Mutations in a minibinder directed at an HTH gntR-type domain-containing protein

The site on this target, an HTH gntR-type domain-containing protein, mixes two kinds of chemistry. Valine, leucine and tyrosine side chains offer nonpolar surface, but they lie among arginines, lysines and other polar groups. A binder has to cover the first kind while compensating the second for any water it displaces. The binder here is a helical protein of 75 residues.

Target sequence, which may be one domain of the protein: MIIQLDLQSDVPIYTQLVNQIIEGIASGRLQLGEPLPSVRSLASDIGVNLHTVNKAYTILKQEGYIQVHRQKGVVVDPVAMPPITPEFREKQRRELRPIVAEAICRGMEKEELLRIVEEIHQEISRKE

Starting binder sequence: DEFIEFLKIAVAMKKSDDEKIRKIADKLIDENYDRIAEFFGGEGDDKLFDYFMLMLANDDSVEAAEEFLKKLEKQ

In silico complex, binder last:
């Protein structure tokens, strides 16, 4: 599993971990049921404290992306990803609203904004 | 061991029906995360450490809290 942290970013490290693991699952680089490193192993490998990795894994578990087992350890959910719920849709709208607002203020055409979303979706969905 | 008794108390608080008590327990556990990790030393212990800490973060995991307490009582 390749993790690329931007230590100079304003985005918290645990958020970066969450985002990259979700992208790894979405792209197929992390398969359903695939074991993830232990909190201690990942913290050591990427040079962050244990609490940071634990927080990222806690979020992923709460959101339904991973499971934890006494003997198998931490794994990508072996059955399915979390469903699209009304709560998930509302979360997406909340997170997208400021992005869309800034694009409008800067004069970005709606069609360009939609193309950017389409390109990102294609990039993540590409099976390599 | 004084720390083990402290930890037993904090883990037992995670079983409370009171959200405020569970949040206090979260803070106590969080402030001592590295010391708790020291009780889990081998690679097999890494998975148990992850299991307990990740399951305790989920408020509906009374079963994990009870298992952790039993492990601590054997100390």
């Amino acid at each position: 599993m390749i993790i690329q942290l931007d230590l100079q970013s304003d985005v918290p490290i645990y958020t970066q971990l969450v985002n990259q693991i979700i992208e790894g699952i979405a792209s197929g680089r992390l398969q359903l049921g695939e074991p993830l490193p232990s909190v201690r192993s990942l913290a050591s490998d990427i040079g962050v404290n244990l609490h940071t990795v634990n927080k990222a894994y806690t979020i992923l578990k709460q959101e339904g992306y991973i499971q934890v087992h006494r003997q198998k350890g931490v794994v990508v959910d072996p059955v399915a990803m979390p469903p699209i719920t009304p709560e998930f849709r509302e979360k997406q709208r909340r997170e997208l609203r400021p992005i869309v607002a800034e694009a409008i203020c800067r004069g970005m055409e709606k069609e360009e904004l939609l193309r950017i979303v389409e390109e990102i979706h294609q990039e993540i969905s590409r099976k390599e | 061991d004084e720390f083990i008794e402290f930890l037993k108390i904090a883990v037992a608080m995670k079983k409370s029906d009171d959200e405020k008590i569970r949040k206090i327990a979260d803070k106590l556990i969080d402030e001592n995360y590295d010391r708790i990790a020291e009780f889990f030393g081998g690679e097999g212990d890494d998975k148990l450490f992850d299991y307990f800490m990740l399951m305790l973060a989920n408020d509906d995991s009374v079963e994990a809290a009870e298992e952790f307490l039993k492990k601590l009582e054997k100390q």

All structures and effects on binding described here come from computational prediction, not from laboratory measurement.

In the starting model, binder helix 2 lies against target R40, L50, H51 and N54. Helix 3 runs from target S38, V39 and R40 across the segment from V68 to V74 to the helical residues Y57 and T58, and helix 4 reaches target R70. Every mutation is in the binder. Each trial is made from, and compared with, the template, meaning the best design so far.

Trial 1. The D30→S/L54→I variant is predicted to bind about as strongly as the template. In helix 2, binder D30 hydrogen-bonds to and rests against target H51, which the shorter serine only grazes. In helix 3, binder L54 packs against target Y57, T58 and V68; isoleucine keeps Y57 and V68 and exchanges T58 for K61. An aliphatic side chain of equal size seems to serve here, and the bond to H51 appears dispensable, unless the two mutations offset each other. The template is unchanged.

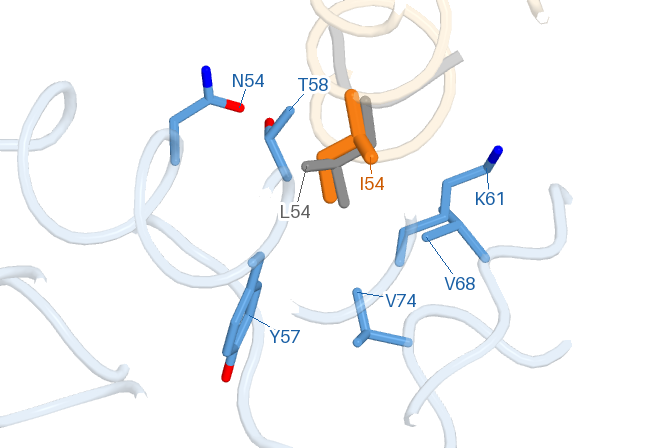
L54→I beside target Y57, T58, K61 and V68, with the old side chain in gray, the new one in orange and target residues in blue. In every panel, a dashed line is a polar contact in that particular model; the text counts only contacts that most of the models share.

Trial 2. What D30→L/F40→I does, in the prediction, is reduce binding sharply. The variant cannot be placed on the target with confidence, so its contacts are unknown. Leucine cannot reproduce the side-chain hydrogen bond from binder D30 to target H51, but serine's tolerable loss of that bond makes this an incomplete explanation. Binder F40, also in helix 2, bonds to target R40 through the backbone, and a β-branched residue might disturb the local helix. Neither mutation is kept.

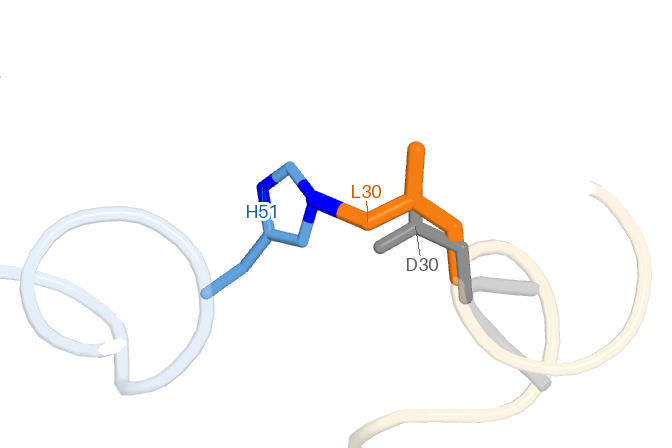
D30→L shown with target H51.

Trial 3. For Y51→I/L54→F, the prediction is a much worse binder. No reliable complex emerges. In the template, binder Y51 of helix 3 lies across target V68, H69 and R70 and hydrogen-bonds to R70; isoleucine has neither its ring nor its hydroxyl. One turn along, phenylalanine may be too bulky for the space by target Y57 and V68 that accepts leucine or isoleucine. Either could be responsible, and both are discarded.

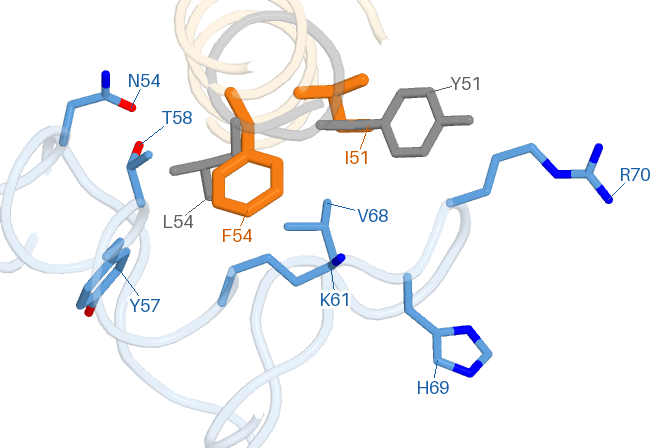
Y51→I and L54→F with target Y57, T58, V68, H69 and R70.

Trial 4. With A57→V/E67→R applied, binding to the target is expected to be weaker. Binder A57 in helix 3 sits against target T58, and E67 in helix 4 forms a salt bridge with target R70. Neither replacement holds a persistent contact. Reversing the charge opposite an arginine is a plausible cause, although the lost packing at T58 may contribute. The template stays.

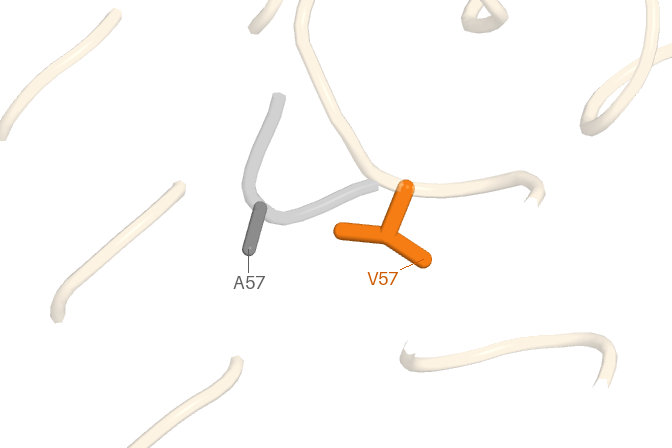
A57→V, with the old binder superimposed on the new pose and no target residue near enough to be drawn.

Trial 5. The F40→Y/A57→G variant is predicted to bind far less strongly. Its position on the target is uncertain. Tyrosine could in principle retain the backbone hydrogen bond between binder F40 and target R40, so that contact does not explain the result. Glycine removes the methyl group that meets target T58 and may also loosen the end of helix 3. The pair is dropped.

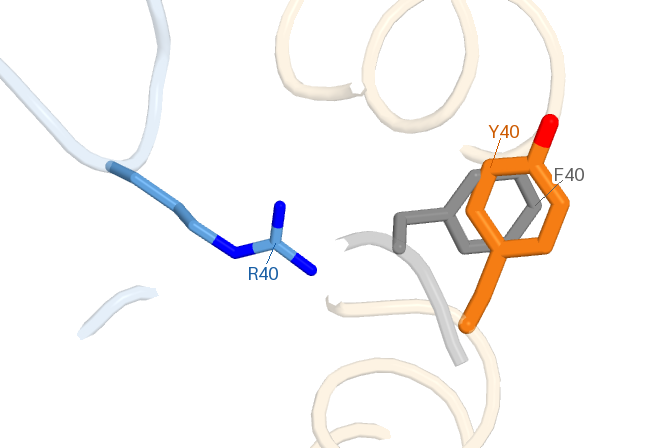
F40→Y shown with target R40.

Trial 6. The modelled effect of D46→N/D50→Y is a large loss of binding. No dependable pose is found. Both aspartates belong to binder helix 3: D46 lies against target S38 and forms a salt bridge with R40, while D50 packs against target S38, V39 and V74 and hydrogen-bonds to the V39 backbone. A small carboxylate is well suited to accepting a bond from a backbone amide. Asparagine removes the charge facing R40 and tyrosine probably crowds V39, so the aspartates are retained.

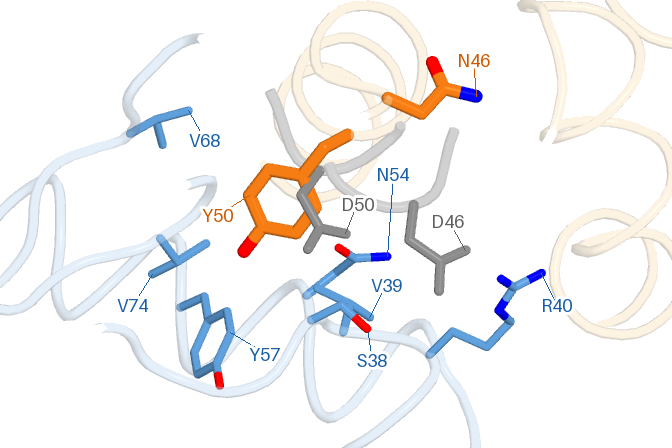
D46→N and D50→Y with target S38, V39, R40 and V74.

Trial 7. K47→P/L48→E is computed to give a worse binder. Binder K47, early in helix 3, hydrogen-bonds to the backbone of target Q71 and lies along K72 and G73. Proline makes only glancing contact with this loop. Binder L48 packs against target R70, whereas glutamate hardly reaches it despite the complementary charge, and binder D46 also loses its packing on target S38. An opposite charge apparently needs the right geometry to be useful. Neither mutation is carried forward.

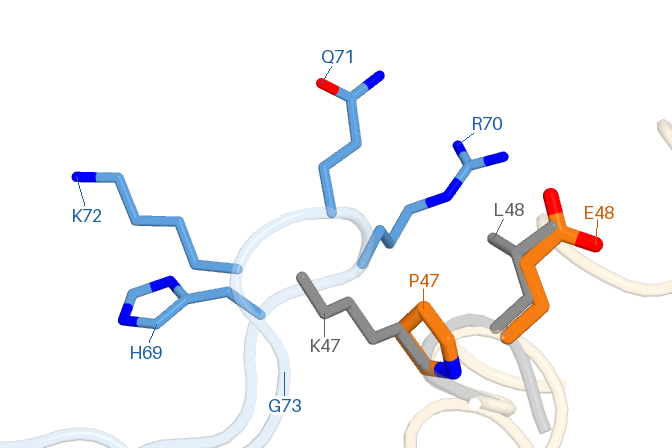
K47→P and L48→E beside the target loop from H69 to G73.

Trial 8. With Y33→W/K47→Q applied, predicted binding falls steeply. The complex is too uncertain for new contacts to be read. Binder Y33 in helix 2 covers target L50, H51 and N54 and hydrogen-bonds to N54, and the larger indole may not fit there. Glutamine at binder position 47 is shorter than lysine and uncharged, which may weaken the hold on the target loop. The effects cannot be separated, and the template stands.

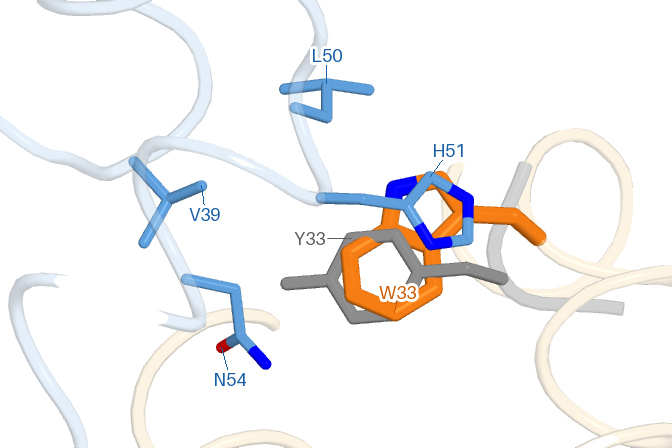
Y33→W with target V39, L50, H51 and N54.

Trial 9. The A37→L/K47→L variant is expected to bind much less strongly. It too lacks a trustworthy pose. Binder A37 in helix 2 is close enough to target R40 for a backbone hydrogen bond, which may leave little room for leucine. At binder position 47, leucine has no amino group to offer the backbone of target Q71. Both mutations are set aside.

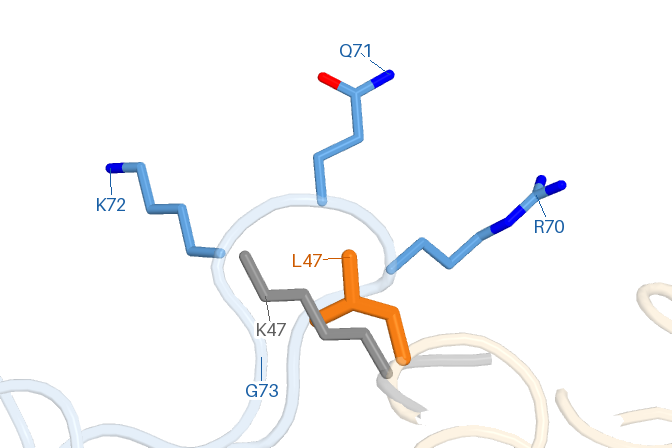
K47→L with target R70, Q71, K72 and G73.

Trial 10. What G44→L/N58→D does, according to the model, is boost binding. Both positions lie in binder loops. N58 only brushes target K61, but aspartate, of nearly the same shape, forms a salt bridge with it and packs against target Q62. G44 has no lasting contact, and leucine there just reaches target R40. Binder D50 loses its packing on target V74. The new charge pair is the likeliest source of the gain, although it is not tested alone. This variant becomes the template.

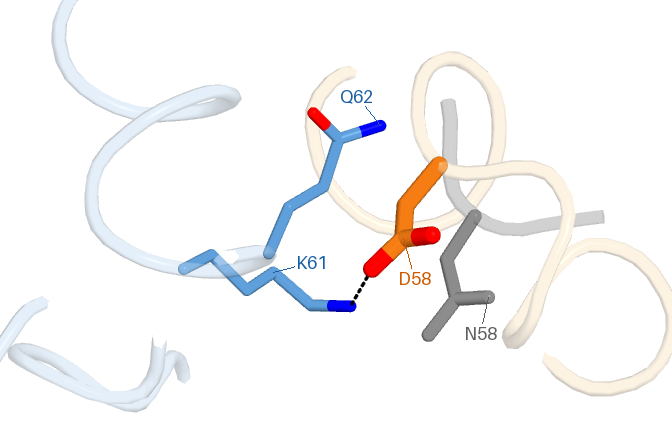
N58→D with target K61 and Q62.

Trial 11. For D34→E/D46→K, the prediction is a much worse binder than the new template. Binder D34 in helix 2 has only marginal contact with target L50, and glutamate loses it. Lysine at binder position 46 still packs against target S38 and R40 and finds a hydrogen bond to S41, but gives up the aspartate's hydrogen bond to S38 and salt bridge to R40. Together with trial 6, this suggests that occupying the space is not enough and that R40 calls for a negative partner. The pair is rejected.

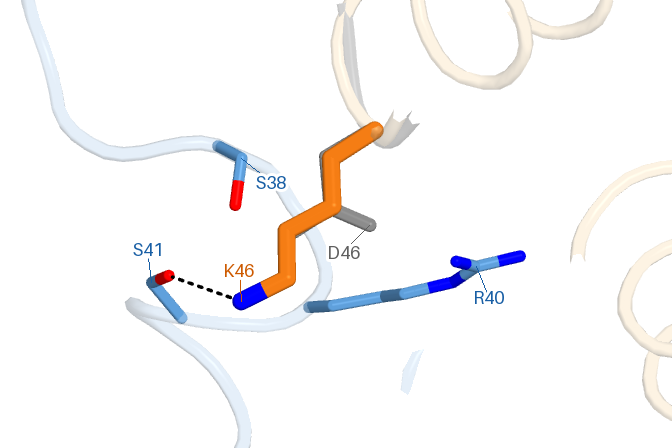
D46→K with target S38, R40 and S41.

Trial 12. With D30→N/Y51→I applied, binding is predicted to be greatly reduced. Binder D30 packs against target H51, which asparagine scarcely meets. Isoleucine at binder position 51 keeps target V68 and R70 but trades H69 for G73. Packing is also lost between binder L48 and target R70, binder M55 and target K61, and binder A57 and target T58. Losses spread along helix 3 suggest that the tyrosine helps seat the whole helix. The template is kept.

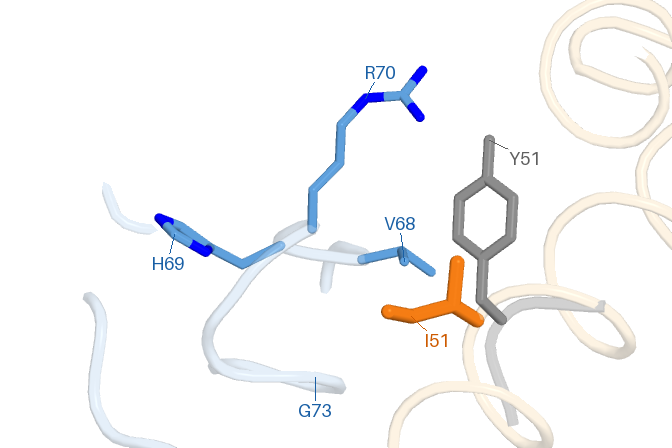
Y51→I with target V68, H69, R70 and G73.

Trial 13. The Y33→F/Y51→I variant is modelled as binding less strongly. Phenylalanine preserves the packing of binder Y33 on target L50, H51 and N54, without the hydrogen bond to N54. Isoleucine again exchanges target H69 for G73. Binder D50 and L54 gain contact with target V74, and L54 with K61, while binder L48, M55 and D58 lose their packing on target R70, K61 and Q62, respectively. Every variant containing Y51→I has fared worse, which points to the tyrosine without isolating it. Neither mutation is adopted.

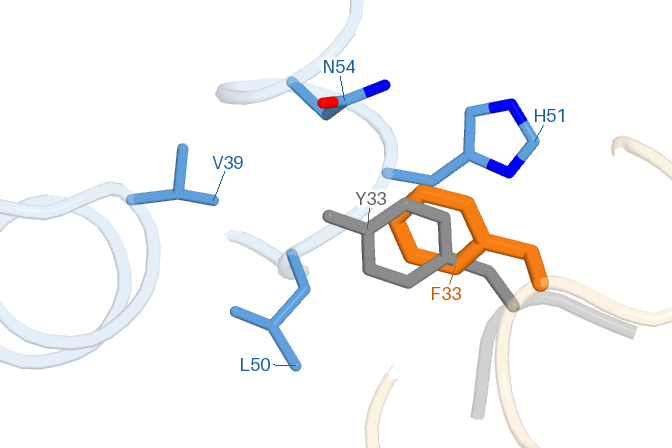
Y33→F with target V39, L50, H51 and N54.

Trial 14. The computed effect of K47→F/L54→F is a severe reduction in binding. The model settles on no convincing arrangement. A rigid ring replaces the flexible binder lysine along target Q71, K72 and G73, and another replaces the leucine against target Y57, T58 and V68. As in trial 3, excess bulk at binder position 54 is a reasonable but unconfirmed explanation. The template remains.

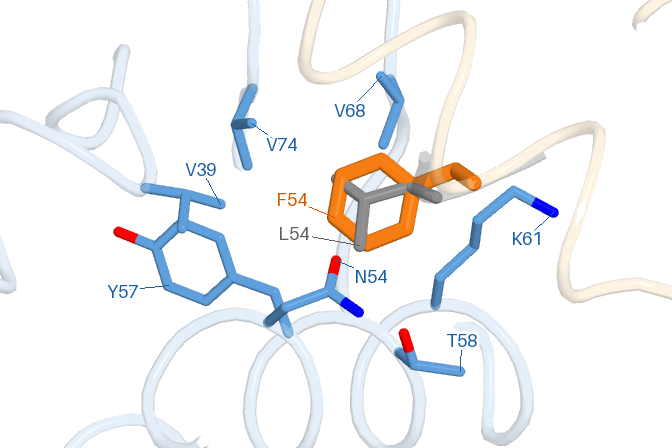
L54→F with target Y57, T58, K61, V68 and V74.

Trial 15. K47→M/Y51→R is predicted to give a far worse binder. Again the pose is unresolved. Methionine approximates the shape of binder K47 but cannot donate its hydrogen bond to target Q71. Arginine in place of binder Y51 would bring a positive charge next to target R70 and remove the ring that covers V68 and H69. Both changes face the same stretch of the target, and neither is kept.

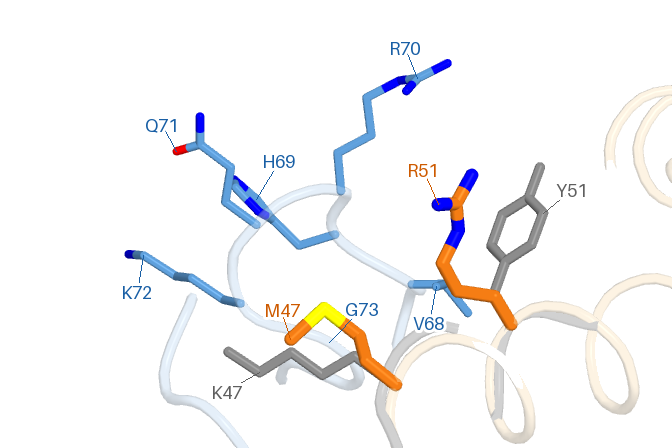
K47→M and Y51→R with the target segment from V68 to G73.

Trial 16. With A37→Q/D50→L applied, binding is expected to drop substantially. No credible placement results. Binder A37 now lies just within reach of target R40 and L50, and glutamine, like leucine earlier, adds bulk there. Leucine at binder position 50 would cover the backbone of target V39 without supplying the aspartate's hydrogen bond, presumably at a cost. The template is unchanged.

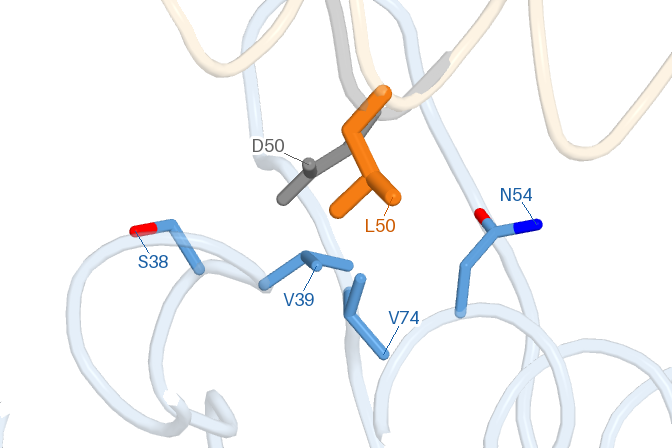
D50→L with target S38, V39, N54 and V74.

Trial 17. The D26→G/K71→E variant is predicted to bind more strongly. Binder position 26, in helix 2, has no stable target contact before or after. Binder K71 in helix 4 sits near target R70, and glutamate removes this pairing of like charges without forming a lasting contact itself. Elsewhere, binder D30 gains a backbone hydrogen bond to target H51, binder Y51 regains its hydrogen bond to target R70, and binder M55 shifts from target K61 to V68. The hydrogen bonds from binder Y33 to target N54 and from binder K47 to target Q71 disappear. Relief of repulsion is a plausible cause, though a contribution from D26→G cannot be excluded. This variant becomes the template.

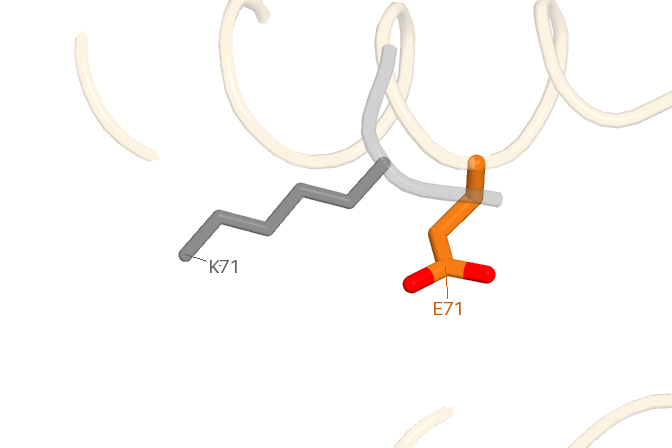
K71→E, with the old binder superimposed on the new pose and no target residue near enough to be drawn.

Trial 18. What K23→E/K47→P does, in the model, is weaken binding. Binder position 23, in helix 2, makes no consistent target contact in either form. Proline gives up the packing of binder K47 on target K72 and G73 and merely skims the loop, as in trial 7. Binder G42 gains a backbone hydrogen bond to target R40, and binder D50 and M55 recover packing on target V74 and K61. However, binder D30 loses its backbone bond to target H51, binder D46 its packing on target R40, and binder Y51 its bond to target R70. Since this template already lacks the bond to Q71, the lysine's value probably extends to its fit along the loop. The pair is not retained.

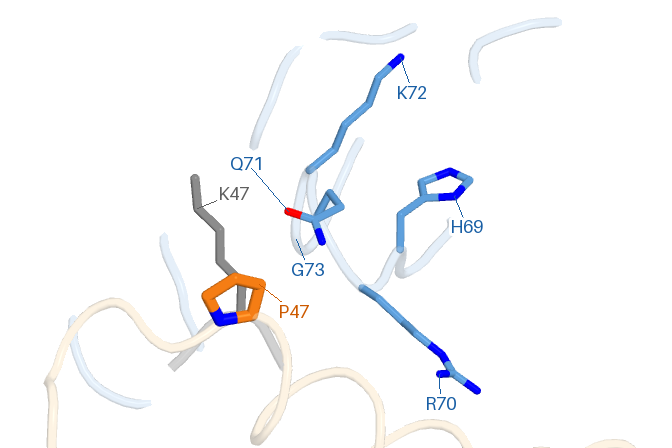
K47→P beside the target loop from H69 to G73.

The best design overall is that of trial 17, carrying D26→G/G44→L/N58→D/K71→E. It is predicted to bind far better than the starting design, and its interface is modelled with confidence.

Final binder sequence: DEFIEFLKIAVAMKKSDDEKIRKIAGKLIDENYDRIAEFFGGELDDKLFDYFMLMLADDDSVEAAEEFLKELEKQ

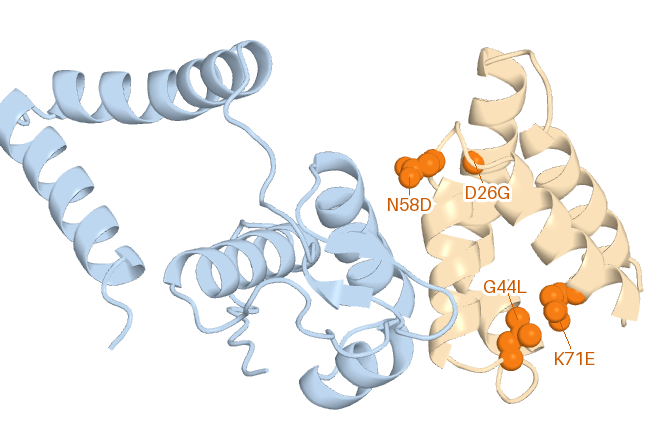
The final complex, with the target in pale blue, the binder in pale orange and side chains that differ from the start as orange spheres.

The predictions favor a binder that answers this target's positive charges with well-placed acids: binder D46 opposite target R40, D58 opposite K61 and E67 opposite R70, together with binder D50 at the backbone of target V39. Between these they favor tyrosine at binder position 51 over target V68 to R70, leucine or isoleucine at 54 against target Y57 and V68, and an aromatic ring, here tyrosine, at 33 over target L50, H51 and N54. Binder K47 along the target loop, L48 on target R70 and M55 on target V68 complete the packing, while binder position 30, facing target H51, appears to accept serine as well as aspartate.

They disfavor positive charge facing target R40 or R70, large side chains at binder positions 37 and 50, phenylalanine at 54, and every tested replacement of binder F40, K47, Y51 or A57. Because all mutations come in pairs, each single-position preference remains an inference. The improvements in predicted binding accompany changes at the rim of the interface that improve charge complementarity and leave its central side chains in place.